# Mutating a minibinder against a bacterial tautomerase family protein

An aspartate juts from a helix of this bacterial tautomerase family protein, a negative charge beside a patch of small, nonpolar alanines. Our 63-residue minibinder is modelled lying across it. Every structure and binding effect described here is computed, and none is measured.

Target sequence: MPTAAIEIRRKYSREEETALIDAVQAAMIAALKVPHCTTMIRLFVHEPHRFVGPPDKGDQYTLVSIDCFIGRSVETKRALYQAIVQNLGLCGVPADHIKVVMREAPRENWAIRGGIPASDVALEYDVNI

Starting binder: ISDKDIKKLDKSDSKFSKKVVKFLKSAPKGDADKILKFYLKNSKNLSKSERIALFMMISMSMN

The two are predicted to dock like this:
Amino acid sequence: MPTAAIEIRRKYSREEETALIDAVQAAMIAALKVPHCTTMIRLFVHEPHRFVGPPDKGDQYTLVSIDCFIGRSVETKRALYQAIVQNLGLCGVPADHIKVVMREAPRENWAIRGGIPASDVALEYDVNI
Amino acid sequence: ISDKDIKKLDKSDSKFSKKVVKFLKSAPKGDADKILKFYLKNSKNLSKSERIALFMMISMSMN
Repeated sequence: MPTAAIEIRRKYSREEETALIDAVQAAMIAALKVPHCTTMIRLFVHEPHRFVGPPDKGDQYTLVSIDCFIGRSVETKRALYQAIVQNLGLCGVPADHIKVVMREAPRENWAIRGGIPASDVALEYDVNI
Repeated sequence: ISDKDIKKLDKSDSKFSKKVVKFLKSAPKGDADKILKFYLKNSKNLSKSERIALFMMISMSMN
């Protein structure tokens, strides 16, 4: 059930936007060892005045917000952050323009399959990695 | 990349196109630029699974 939101403040072409989404999704699949069908990626394109980055960062400043279950090790989290930065770097985003924020919650804080707490559902993957 | 590696990348049970399979088998190790170029040239006609596999292969070739 891991999800990500990618927030950007410059216009990219449709192909470039697809590459940003694919880059983050591939990083999540590889590092979290989940099926691609269990990930959801959203892209938000802001007008520059609505997304104010740090003063020393330019138009390519990029925020990646990840929501996932509690249970991944620090080693898994390091691998995930590195994979996101590496993959977005291939898309032309400078490493120092990428902020990654992870938010973890217990499985009962997700509702899936029409309103069933995720704690009531068997997972197809291991969270405690 | 072996047939075994290709199967690991295609977890959706969908079959990759012949064009993608040939590229994955022939792509030189450490040539992330060639893989990225193939991705950008073909992205409109690739399935999600194929696009994800190419990005994962880029990561493998950089190691």

That aspartate is the target's D22. At the start, it forms salt bridges with binder residues K48 and R51 and a hydrogen bond with binder Y39. The binder's fourth helix supplies most of the contacts, with help from its third. Each trial mutates the best design so far, and all mutations are in the binder.

1. Q: In the fourth helix, I52 rests against target D22, Q25 and A26, and I58 against target L90. Is predicted binding better after I52A+I58F, or not? A: Not. It's far worse, and no reliable bound structure emerges. Alanine may leave a gap, or phenylalanine may crowd its neighbours, but the effects can't be separated. The starting design stays.

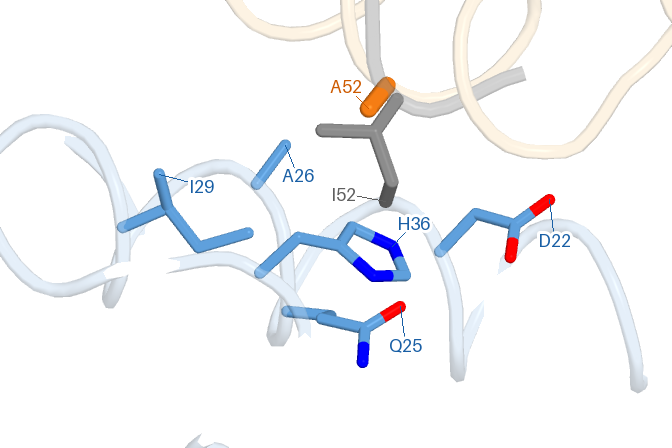
I52A near target D22, Q25 and A26, with the old side chain in gray, the new one in orange and target residues in blue. The close-ups each come from a single predicted structure, whose polar contacts are dashed; the text counts only contacts that most of the models share.

2. Q: L36, in the third helix, grazes target L90. F55, in the fourth, spans two target helices, touching D22, A23, A26, N87 and C91. What's the call on L36D+F55R: keep, cut, or indifferent? A: Cut; predicted binding worsens sharply, and the binder can't be placed with confidence. Both mutations put charge where greasy side chains sat, and shielding a charge from water is probably costly here.

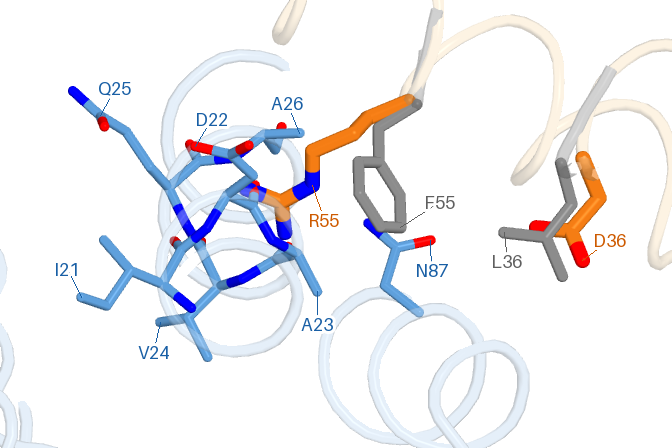
L36D+F55R laid onto the earlier design's pose, near target D22, A23, A26 and N87.

3. Q: F55 lies over target A23 and its neighbours, while M62, near the fourth helix's end, meets target Q86 and L90. Does F55Y+M62F show enhanced predicted affinity over the best design so far? A: No, diminished, and its position on the target is uncertain. Tyrosine adds only a hydroxyl, which may lack room or a partner, though the rigid ring at 62 could equally be responsible.

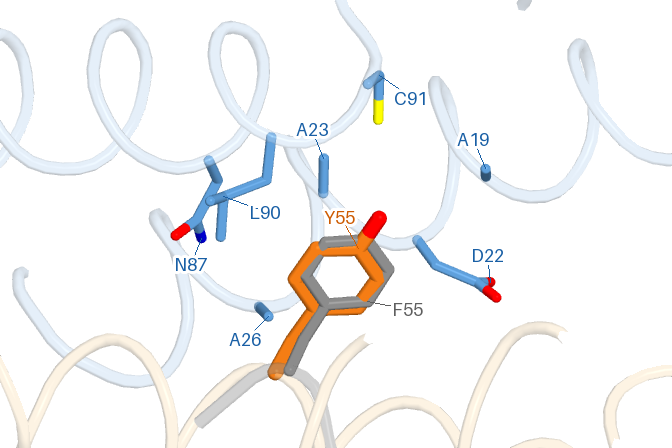
F55Y among target A23, A26, N87, L90 and C91.

4. Q: I52 and F55, a helical turn apart, both touch target D22 and A26. How would I52M+F55L change the interaction? A: It would be expected to weaken it greatly. No dependable complex results. Both replacements are hydrophobic, which suggests that shape matters here as well as greasiness.

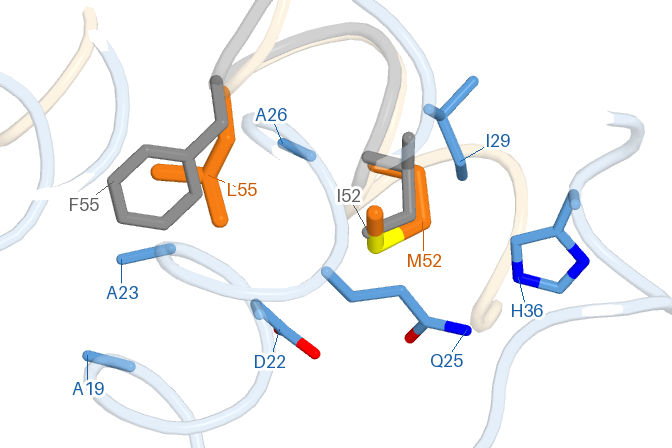
I52M+F55L beside target D22, A23, Q25 and A26.

5. Q: R51 leans on target T18 and pairs with D22, I52 covers target Q25 and A26, and I58 meets target L90. Is modelled binding better after R51V+I52H+I58V, or not? A: Not. It's much worse, with no trustworthy placement. Valine can't replace the salt bridge, and a polar histidine at 52 or a shorter side chain at 58 may add to the loss.

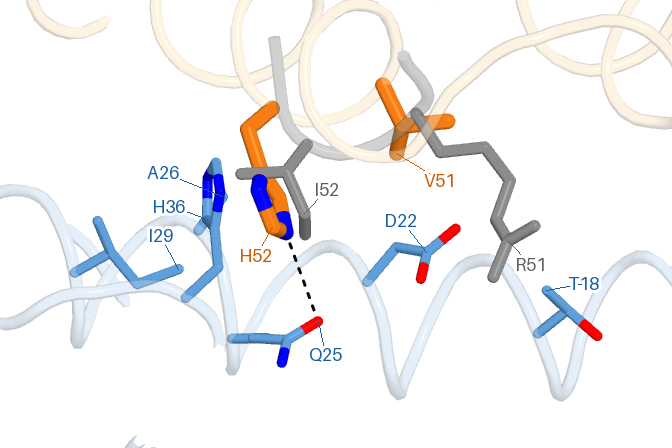
R51V and I52H near target T18, D22, Q25 and A26.

6. Q: S43, in the third helix, has no lasting target contact, while S59, in the fourth, hydrogen-bonds to target N87. Keep, cut, or indifferent on S43Q+S59L? A: Keep; predicted binding improves greatly. Q43 hydrogen-bonds to the backbone of target E15 and lies against E15 and T18. L59 trades serine's hydrogen bond for packing against target A83 and N87. Both longer side chains seem to reach surface that serine can't, though neither is tested alone. This is now the best design so far.

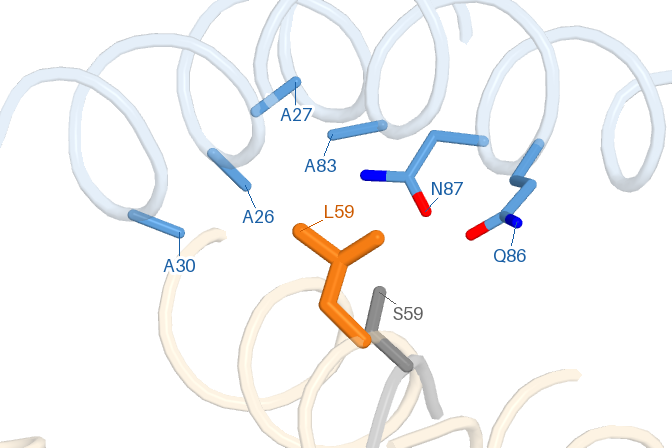
S59L beside target A83, Q86 and N87.

7. Q: F55 touches target D22, A23, N87 and C91, and its neighbour M56 covers target A26, I29 and A30. Does F55N+M56V show enhanced computed affinity? A: No, diminished. N55 retains only target D22, and V56 only target A26. Binder I52 also loses target A26, and binder I58 loses target L90. The smaller side chains probably leave this nonpolar patch underfilled.

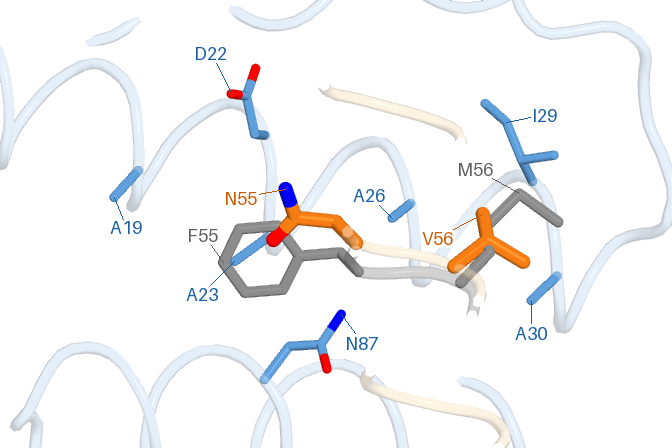
F55N+M56V with target D22, A23, A26, I29 and A30.

8. Q: Take the same pair, F55 over target A23 and C91 and M56 over target I29 and A30. How would F55I+M56R change the interaction? A: It would weaken it severely, by prediction, leaving no convincing bound arrangement. Isoleucine lacks the ring's reach, and arginine likely suits the nonpolar surface under position 56 poorly.

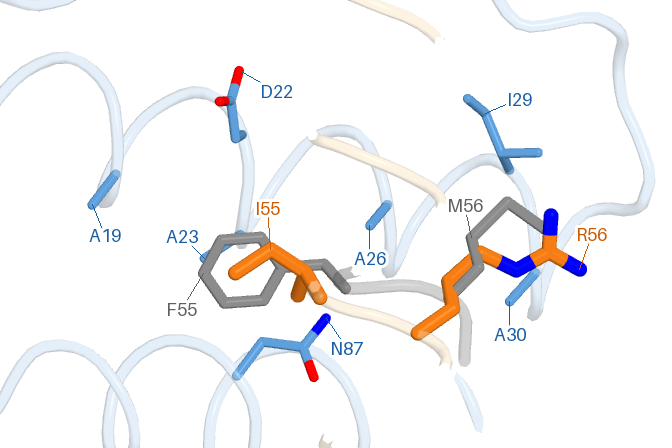
F55I+M56R near target A23, A26, I29 and A30.

9. Q: In the best design so far, neither S12 in the first helix nor S14 in the following loop holds a steady target contact. I58 touches target L90. Is predicted binding better after S12Y+S14I+I58M, or not? A: Better, yes. Y12 settles against target I29 and makes a backbone hydrogen bond with target H36. I14 makes no consistent contact in this model, and M58 stays on target L90. Elsewhere, binder F55 gains target A19 and L90, and binder N63 hydrogen-bonds to target Q86. A wider footprint and slightly altered seating may explain the gain. All three mutations carry forward.

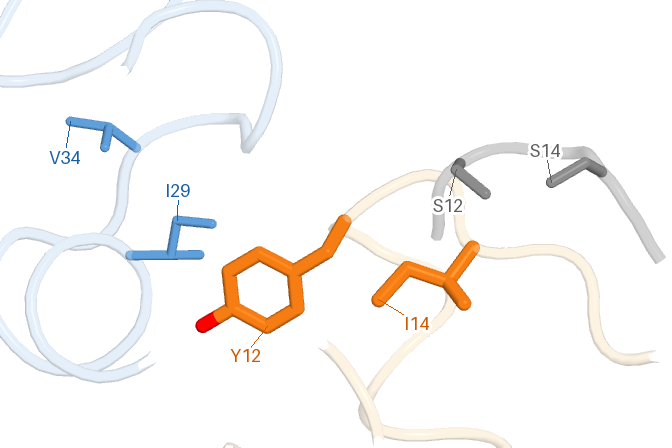
S12Y and S14I near target I29 and V34, with the old binder laid onto the new pose.

10. Q: L36 only brushes target L90, and S49, early in the fourth helix, sits against target H36. What's the call on L36V+S49H? A: Cut; modelled binding worsens. V36 now packs against target L90, while H49 hardly meets H36. Histidine may fit awkwardly there, but with one contact firmer and the other looser, the cause is unclear.

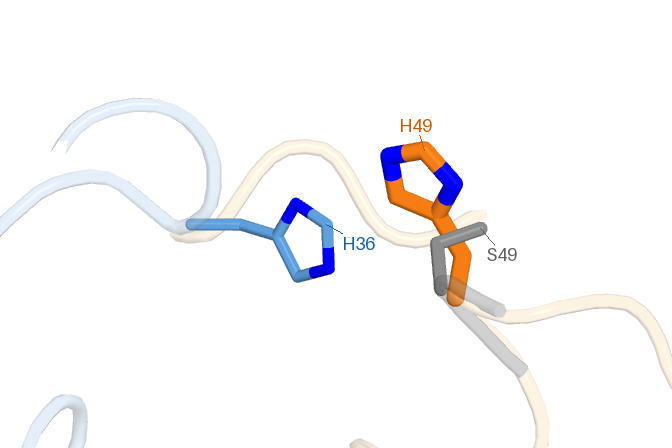
S49H beside target H36.

11. Q: F55 now touches target A19, D22, A23, N87, L90 and C91, and L59 covers target A83, Q86 and N87. Does F55I+L59V show enhanced predicted affinity? A: No, greatly diminished. I55 reaches only target D22 and A26, and V59 merely skims target Q86, N87 and L90. Binder M62 and N63 let go of target Q86, and binder Y39 stops packing against target D22. The shorter, beta-branched side chains appear to loosen the hold on the target helix that carries N87.

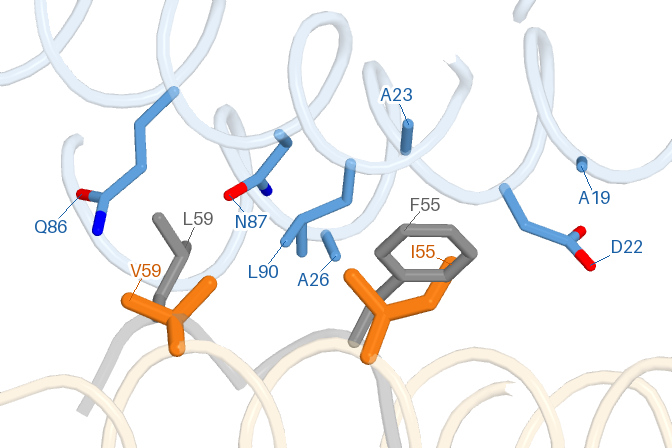
F55I+L59V among target D22, A26, Q86, N87 and L90.

12. Q: I52, F55 and L59 form a hydrophobic stripe running from target Q25 across A23 to A83. How would I52V+F55Q+L59D change the interaction? A: It is predicted to weaken it drastically, and the binder finds no clear seat. Trimming one end of the stripe and making the rest polar or charged probably removes much of the benefit of burying it.

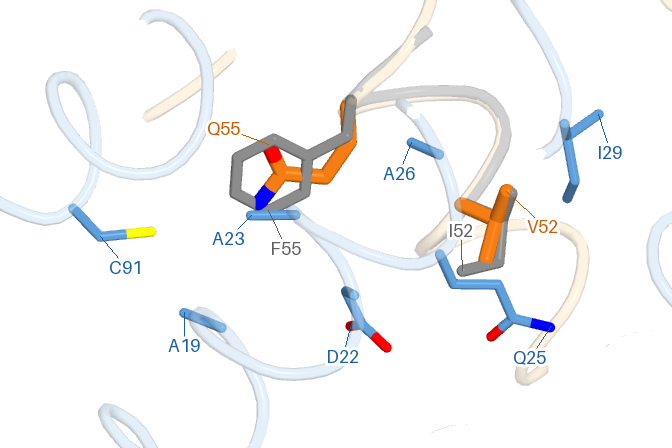
I52V and F55Q near target D22, A23, Q25, A26 and C91.

13. Q: Q43 hydrogen-bonds to the backbone of target E15, while F55 and L59 both lie against target N87. Is computed binding better after Q43M+F55D+L59F, or not? A: Not. It's far worse, with no reliable complex to inspect. Methionine can't donate glutamine's hydrogen bond, D55 may repel target D22, and F59 may be too bulky. Any of these could contribute.

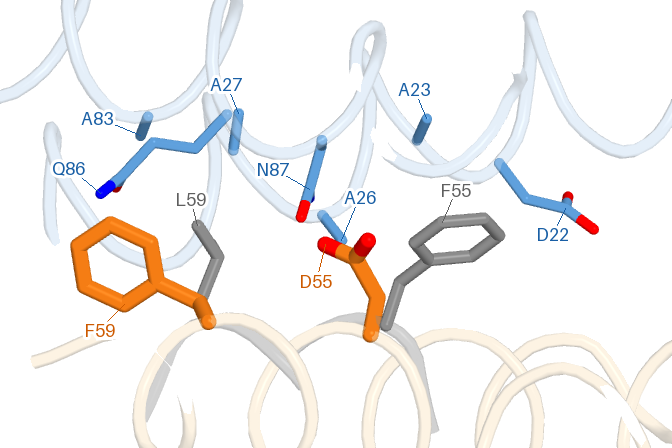
F55D and L59F laid onto the earlier design's pose, near target D22, A23, A83 and N87.

14. Q: L36 skims target L90, R51 pairs with target D22, and F55 bridges the two target helices. Keep, cut, or indifferent on L36V+R51N+F55H? A: Cut; predicted binding falls steeply, and the bound arrangement is uncertain. Asparagine lacks arginine's charge and length. Histidine, although aromatic, is probably too small and polar to stand in for phenylalanine.

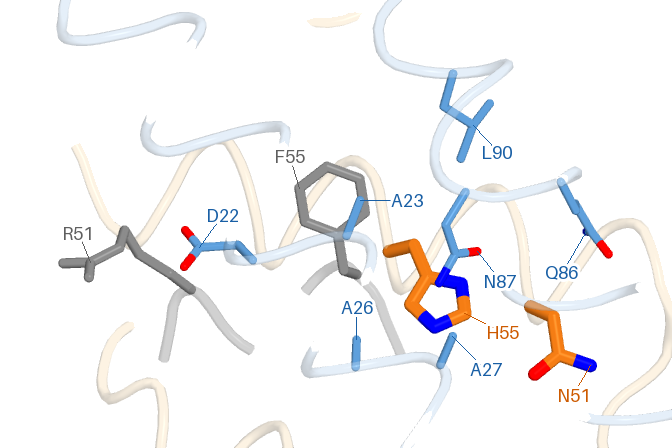
R51N and F55H with target D22, A23, N87 and L90.

15. Q: S49 touches target H36, L59 covers target A83, Q86 and N87, and the terminal N63 hydrogen-bonds to target Q86. Does S49D+L59Q+N63Y show enhanced modelled affinity? A: No, diminished. D49 keeps its contact with target H36 and adds a hydrogen bond, but Q59 only grazes leucine's former partners, and Y63 scarcely reaches target Q86. The losses at this end of the binder seem to outweigh the new bond.

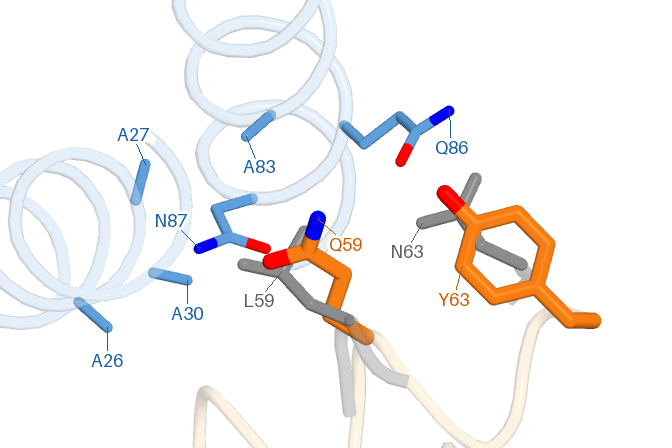
L59Q and N63Y near target A83, Q86 and N87.

16. Q: Binder A27 sits in a loop without a regular target partner, and S49 rests against target H36. How would A27V+S49E change the interaction? A: It would be expected to strengthen it, and both mutations are kept. Neither new residue touches the target steadily, so their contacts don't explain the gain. Binder D13 picks up packing and a salt bridge with target K33, and binder Y12 shifts from target I29 to A30. Meanwhile, binder Y39 and F55 lose packing against target D22 and A19, respectively. The benefit may come indirectly, through a small repositioning.

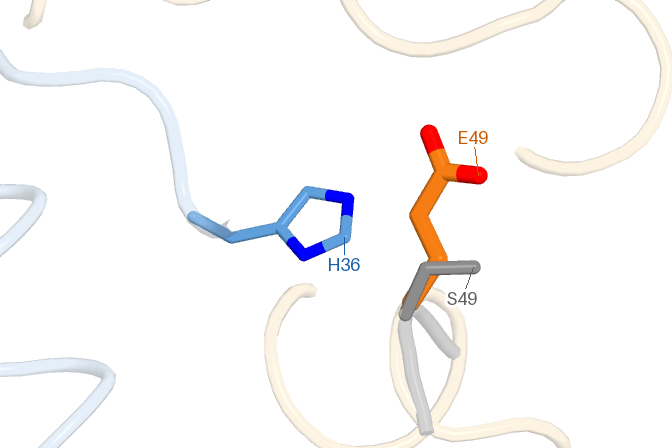
S49E with target H36.

The best design overall is the one from trial 16. It carries S12Y+S14I+A27V+S43Q+S49E+I58M+S59L, has a confidently modelled interface, and is predicted to bind far better than the start.

Final binder: ISDKDIKKLDKYDIKFSKKVVKFLKSVPKGDADKILKFYLKNQKNLSKEERIALFMMMLMSMN

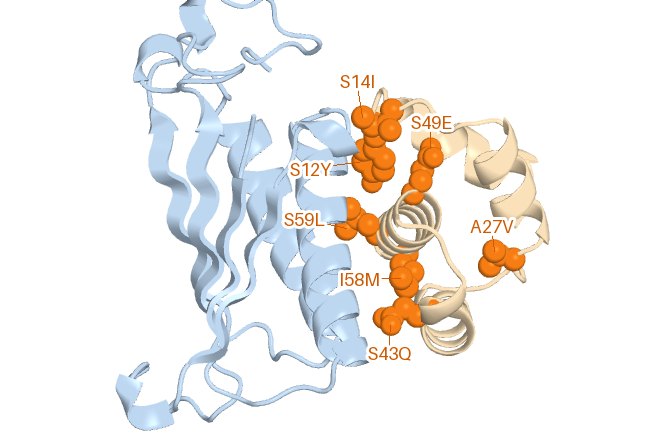
The whole final complex, with the target in pale blue, the binder in pale orange and side chains that differ from the start as orange spheres.

So what does this target want from a binder? The predictions favor a well-fitted hydrophobic stripe along the binder's fourth helix. F55 sits at its centre, bridging target A23 and A26 on one helix and N87, L90 and C91 on the other. Every variant that replaces it fares worse, although each also carries other mutations. Around it, the favored binder residues are isoleucine at 52, a long nonpolar methionine at 56, leucine at 59 against target A83 and N87, and methionines at 58 and 62 over target L90.

Along the edges, the predictions favor polar side chains long enough to reach their partners. Binder R51 and Y39 engage target D22, binder Q43 and K44 engage target E15, and binder K48 and N63 hydrogen-bond to target Q25 and Q86, respectively. In the final model, binder residues 11 to 14 extend the interface, with Y12 on target A30, D13 paired with target K33, and I14 against target I29, K33 and V34.

The predictions argue against shrinking the core side chains at 52, 55, 56 and 59, putting polar or charged groups there, or giving up the positive charge at 51. A hydrophobic replacement still needs a matching shape, and an extra hydrogen bond at the rim may not repay lost packing in the core.